Nanobody variants against a putative pterin-4-alpha-carbinolamine dehydratase

The nanobody covered one face of a helix, the loop leading into it and the neighbouring N-terminal strands of a putative pterin-4-alpha-carbinolamine dehydratase from Actinomycetota. All structures and outcomes described here came from computation, and none was measured in an experiment.

Target sequence: MAWTKDGETLRRSIEAPDFPTAILIVDRVAEEAEKMNHHPDIDIRWRTLHFALTTHDAGGLTDLDYRLAERIDEIARSHGA

Starting nanobody sequence: EVQLVESGGGVVQPGGSLRLSCAASGFTVNDYIMSWVRQAPGKGPEWVSSITGKKGLNLYADSVKGRFTISRDNSKNTLYLQMNSLRPEDTALYYCARDILKNDLVLEDYSSQGTLVTVSS

Predicted complex (target, then binder):
């Protein structure tokens, strides 16, 4: 469940302890994404979250992608994931 | 002058372990995104693992997750790749690389020459 770089996209899957916690993680990530004005793709499969990050306007990975990945990891860890 | 010098390659049996080292000079490894890349015979480069700057986010290719660990020692300005549970498909030339920001993009600007890892019975 570590981050991977797939071409010009950072990807990670996170398994939350339960579905309500998965949704709470998504809400906290959404708050951070709004502050940064940089947003991930999020796919929710029950209690498993799939994140994908890239900077479309730049045509690749930017510092914002790596910074958001770090914040997503911090949020997940603080919620037991 | 930026230099990256790798070592630690060799021949091991399947299931074995190796630790690769990449000593850097001319910059501080902790200030950059550092990566390991491999190139198997007859194939193109395959990204293996990265570690980000001061916060140390680790990233891994799916093919190596759970078997490989990237790390660094800031006092020696050295990047490491601990490779466990090696398989024949891990056979490749392994090199380390540094990334920089260029026009907002994160791009490789330097790489080492590579050290050969051969996994065979």
């Amino acid at each position: 469940m570590a981050w991977t770089k797939d071409g010009e996209t950072l990807r990670r899957s996170i398994e939350a302890p339960d579905f309500p916690t998965a949704i709470l993680i998504v809400d906290r990530v959404a708050e951070e994404a709004e502050k940064m004005n940089h947003h991930p793709d999020i796919d929710i499969r029950w209690r498993t979250l799939h994140f994908a990050l890239t900077t479309h306007d730049a045509g690749g990975l930017t510092d914002l992608d790596y910074r958001l990945a770090e914040r997503i990891d911090e949020i997940a860890r603080s919620h037991g994931a | 002058e930026v230099q990256l010098v790798e070592s630690g390659g060799g021949v091991v049996q399947p299931g074995g372990s190796l630790r690769l080292s990449c000593a850097a000079s001319g910059f501080t490894v902790n200030d950059y995104i550092m990566s390991w890349v491999r190139q198997a015979p007859g194939k193109g480069p395959e990204w293996v693992s990265s570690i980000t700057g001061k916060k140390g986010l680790n990233l891994y290719a799916d093919s190596v997750k759970g078997r490989f660990t990237i790390s660094r020692d800031n006092s020696k300005n050295t990047l490491y790749l601990q490779m466990n549970s090696l398989r024949p498909e891990d056979t490749a030339l392994y090199y380390c690389a540094r990334d920089i920001l260029k026009n907002d993009l994160v791009l490789e600007d330097y790489s080492s020459q590579g050290t050969l890892v051969t996994v065979s019975s």

Residues were numbered sequentially along each chain, without an antibody scheme. The target surface combined a hydrophobic patch (W3, L10, Y66 and A69) with acidic residues along the helix (D63, E70, D73 and E74). The binder's CDR2 and the strand after it lay over the patch, while CDR3 met the target loop from A58 to T62. Each design was made from, and compared with, the best one up to that point, called the baseline.

D104G, in CDR3, increased predicted affinity over the starting nanobody. Both the aspartate and the glycine only grazed target L61, T62 and D63, so the contacts did not explain the gain. Glycine may have relieved repulsion near the acidic D63, or let the loop bend more comfortably. This design became the baseline.

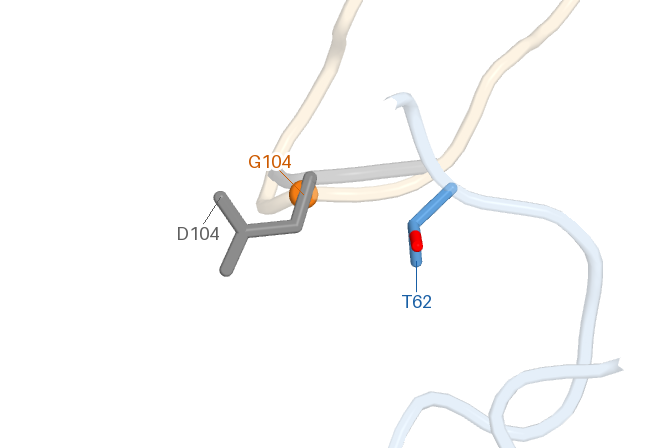
D104G beside target T62, with the old side chain in gray, the new residue in orange and the target in blue. These views use one predicted model apiece and draw its polar contacts as dashes; the description keeps to bonds found in a majority of the models.

With L105F, the next position in CDR3, the design came out far behind in the prediction. Leucine had rested against target A58 and G60, whereas the phenylalanine variant could not be placed reliably on the target. These small residues offer mostly backbone to pack against, and a rigid ring probably fitted that surface less well. Leucine stayed.

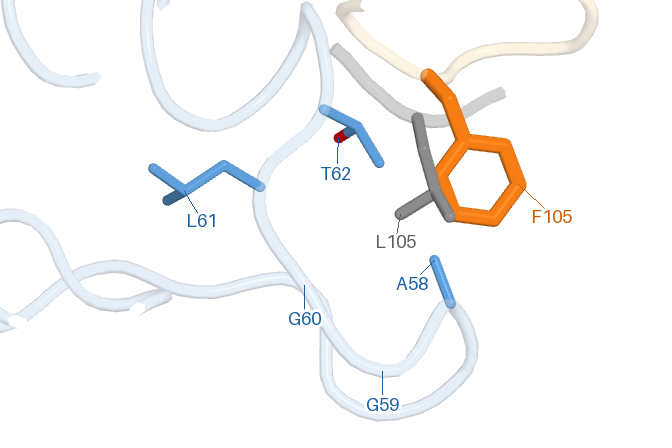
L105F against the target loop from A58 to T62.

L57W, at the end of CDR2, sharply decreased predicted affinity. The baseline leucine sat among target W3, A69, E70 and D73, where the N-terminal segment meets the helix. With tryptophan there was no dependable model of the complex, suggesting that the indole was too large for this space. The mutation was dropped.

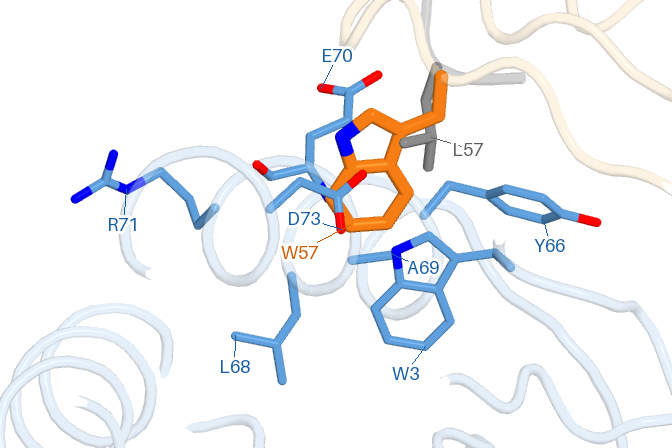
L57W laid onto the baseline pose, with target W3 and helix residues including Y66, A69, E70 and D73.

Phenylalanine at the same position, L57F, was expected to hurt binding badly. Leucine's fit between target W3 and the helix again gave way to an uncertain binding arrangement. Even a single ring may have been too wide or too flat for a site that accommodated a branched aliphatic side chain. The baseline was unchanged.

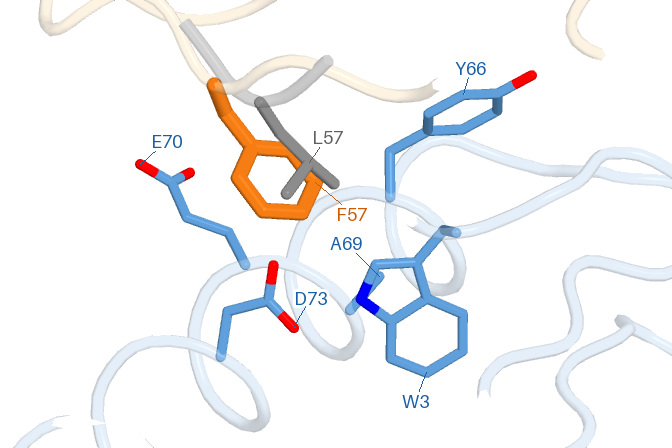
L57F among target W3, Y66, A69, E70 and D73.

The CDR3 mutation L101V came out ahead in the prediction. Valine lay against target D63 just as leucine had, and a new backbone-to-backbone hydrogen bond formed between binder G104 and that same aspartate. The shorter side chain plausibly let the loop settle closer to the start of the helix. The baseline became L101V/D104G.

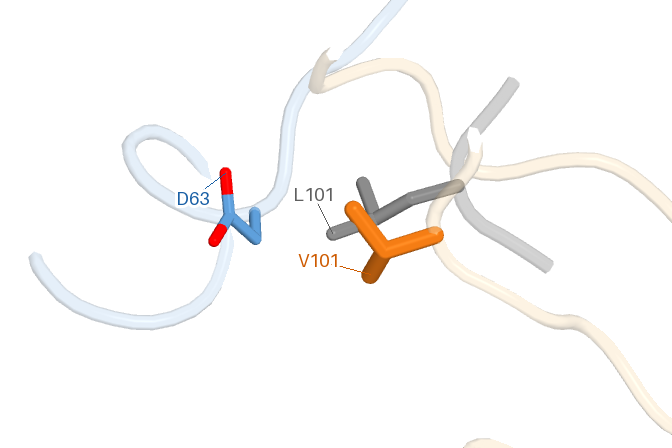
L101V next to target D63.

G53P, within CDR2, left predicted affinity about where it was. Neither glycine nor proline made a lasting contact with the target, but nearby binder K55 lost its packing against target E70 and its salt bridge to E74. Either those interactions contributed little, or a stiffer loop made up for their loss. The proline was not carried forward.

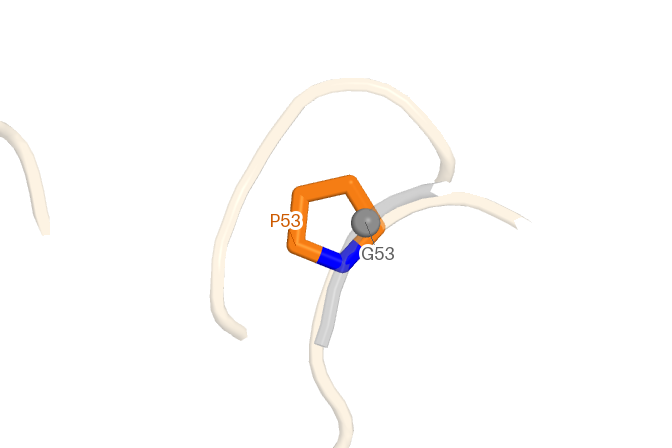
G53P, with no target residue close enough to be drawn.

Predicted affinity increased with N58M, in the strand following CDR2. Asparagine had brushed target A2 and W3, and methionine only brushed W3, leaving no clear explanation in the contacts. One possibility was that methionine, which suits a strand better than asparagine does, steadied its interface neighbours, binder L57 and L59. The baseline became N58M/L101V/D104G.

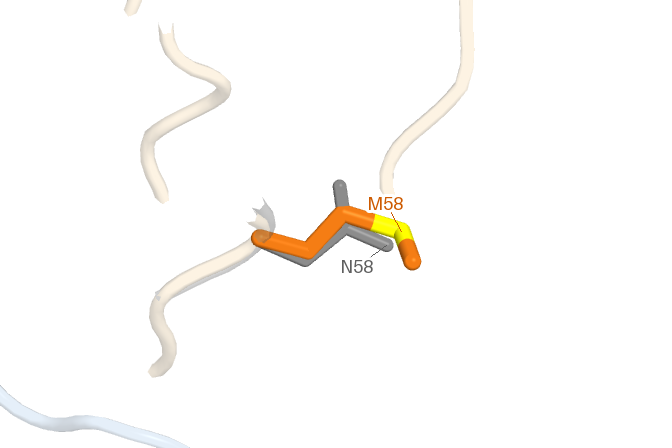
N58M on the binder, with no target residue within drawing range.

L57N put the design far behind the baseline in the prediction. Where leucine had nestled against target W3, A69, E70 and D73, asparagine yielded no trustworthy placement of the binder. Asparagine is close to leucine in size but polar, so the site appeared to need hydrophobic character as well as a suitable shape. Leucine was retained.

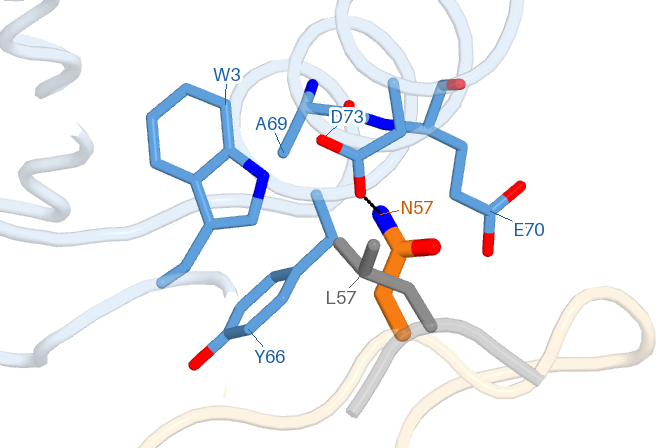
L57N with target W3, Y66, A69, E70 and D73 around it.

V106M, in CDR3, brought a large decrease in predicted affinity. Methionine kept valine's backbone hydrogen bond to target L61 and its packing against T62 and Y66, and it also reached D63. However, the backbone bond between binder G104 and target D63 disappeared. The longer side chain may have pushed the loop out of position, at a cost that the extra contact did not repay. Valine stayed.

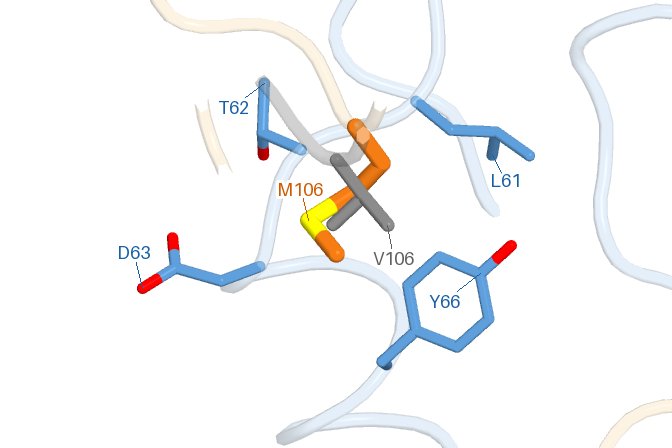
V106M beside target L61, T62, D63 and Y66.

G104R was expected to hurt binding severely. The baseline glycine shared a backbone hydrogen bond with target D63, while the arginine variant had no well-defined position on the target. A positive charge might seem suited to this acidic neighbourhood, but glycine had now outranked side chains of both charges. That pointed to limited room or backbone geometry more than to electrostatics, and glycine was kept.

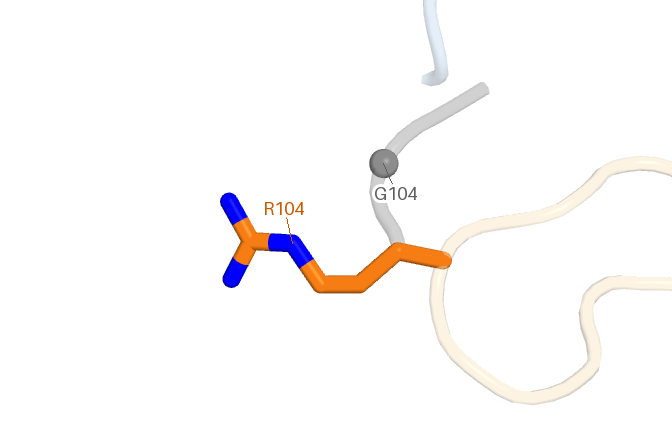
G104R laid onto the baseline pose, with no target residue near enough to show.

The V101Y design fell well behind in the prediction, by a large margin. Tyrosine leaned on target D63 as valine had, so the contacts alone did not account for the drop. With valine ahead of both leucine and tyrosine, a compact side chain seemed to suit this part of CDR3. The baseline kept V101.

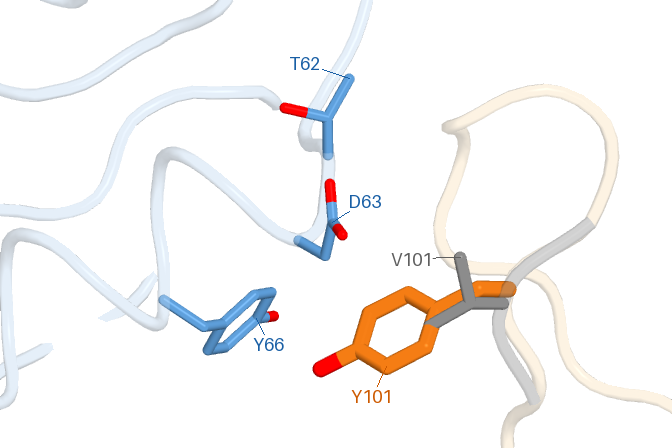
V101Y near target T62, D63 and Y66.

Predicted affinity decreased steeply with T52W, in CDR2. Threonine had made a hydrogen bond to target E70, and with tryptophan the complex could no longer be modelled with confidence. The mutation removed a small hydroxyl group suited to a carboxylate partner and probably crowded the helix as well. It was set aside.

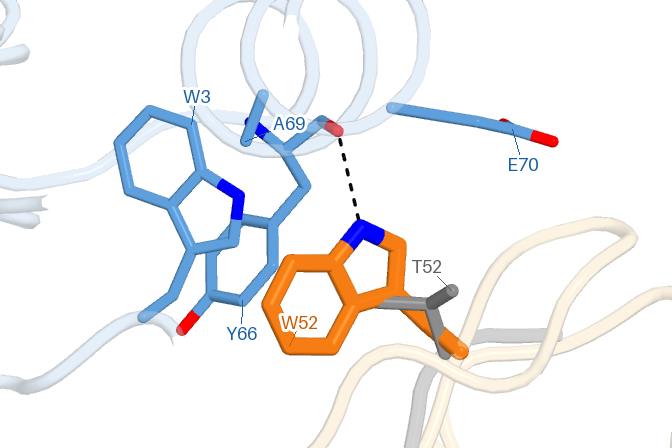
T52W facing target W3, Y66, A69 and E70.

M58W came out far behind in the prediction. Methionine had skimmed target W3, and tryptophan made only glancing contact with A2 and W3. Elsewhere, binder L59 lost its packing against target L10, while binder V106 gained packing against target L61. The bulky ring may have shifted the nanobody on the hydrophobic patch despite making so little contact itself. Methionine remained.

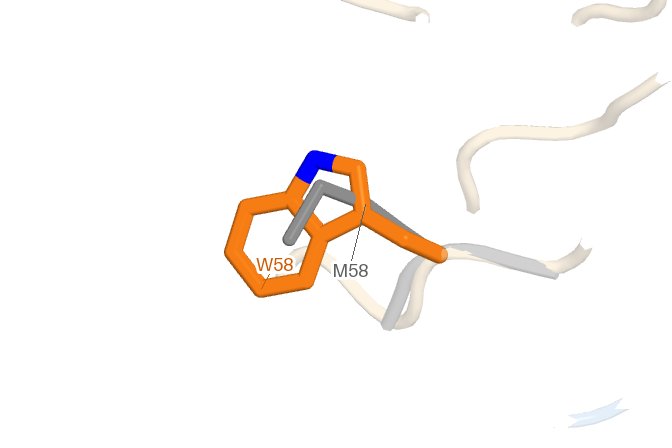
M58W, with no target residue close enough to appear.

For T52Y, the result was a large decrease in predicted affinity. Tyrosine traded threonine's hydrogen bond to target E70 for one to D63 and lay against Y66 and R67, while binder G104 lost its backbone bond to target D63. Together with the tryptophan result, this suggested that a large ring here disturbed the fit even when it found partners of its own. Threonine was kept.

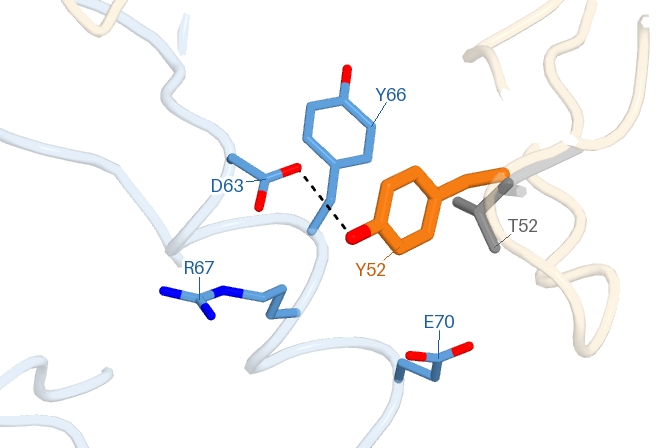
T52Y alongside target D63, Y66, R67 and E70.

L57Y was expected to hurt binding greatly. In place of leucine's contacts with target W3 and the helix, there was no reliable bound arrangement to inspect. Tyrosine presumably met the same shape problem as the other aromatic residues, and its hydroxyl offered no apparent rescue despite the acidic side chains nearby. The baseline stood.

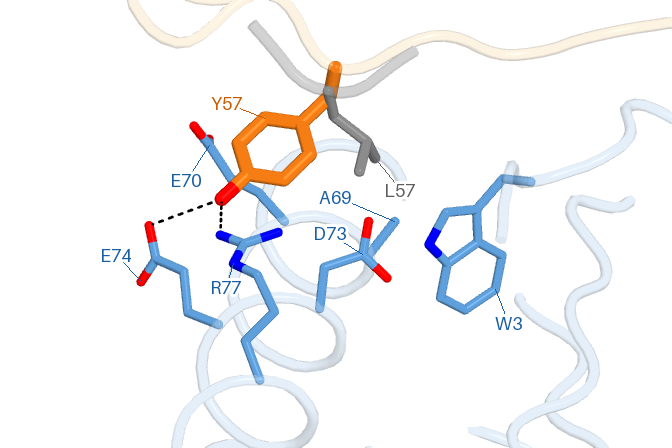
L57Y with target W3, A69, E70, D73, E74 and R77.

G104P left the design far behind in the prediction. Glycine's backbone had been hydrogen bonded to target D63, but the proline variant could not be positioned with any certainty. Proline restricts the backbone and lacks an amide hydrogen, and either feature could have disrupted this part of the loop. Glycine stayed in place.

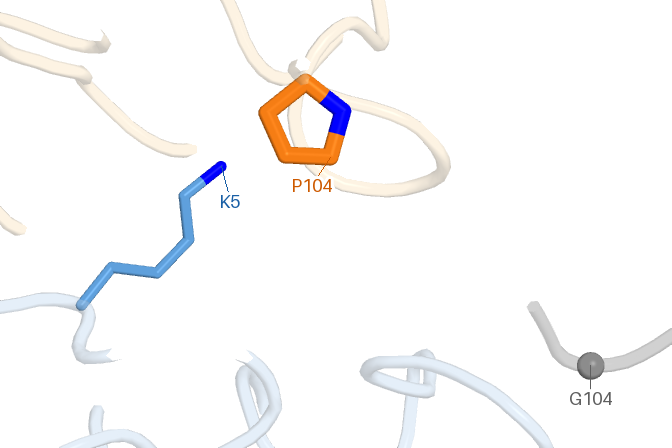
G104P laid onto the baseline pose, with target K5 drawn.

The best design overall was N58M/L101V/D104G. It came out far ahead of the starting nanobody in the prediction, and its interface was modelled with confidence.

Final nanobody sequence: EVQLVESGGGVVQPGGSLRLSCAASGFTVNDYIMSWVRQAPGKGPEWVSSITGKKGLMLYADSVKGRFTISRDNSKNTLYLQMNSLRPEDTALYYCARDIVKNGLVLEDYSSQGTLVTVSS

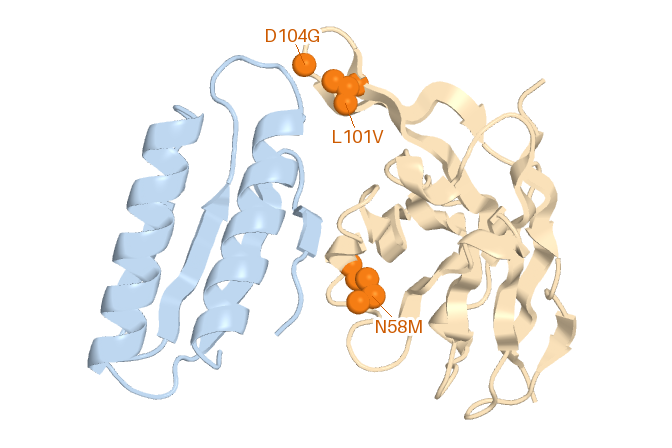
The whole final complex, with the target in pale blue, the binder in pale orange and the N58M/L101V/D104G positions as orange spheres.

Taken together, the predictions favored a binder that met this target with modestly sized aliphatic side chains and backbone hydrogen bonds. Binder position 57, between target W3 and the helix, preferred leucine to asparagine and to every aromatic residue tried. Position 52 preferred threonine, hydrogen bonded to target E70, to a large ring, and position 58 did best with methionine despite little direct contact. Around these, binder I33 and L59 covered target Y66, with L59 also reaching W3 and L10, while binder W47, Y60 and K65 held the target's N-terminal segment. Those positions were not varied, so their preferences remained untested. The salt bridge from binder K55 to target E74 appeared dispensable in the one design that showed its loss.

In CDR3, the predictions favored a compact loop lying close to the target: valine at 101 against target D63, glycine at 104 bonded to the D63 backbone, leucine at 105 over target A58 and G60, and valine at 106, bonded to the target L61 backbone and resting on T62 and Y66. The changes they argued against were aromatic rings at binder positions 52, 57, 58, 101 and 105, a polar residue at 57, a longer side chain at 106, and a charged residue or proline at 104.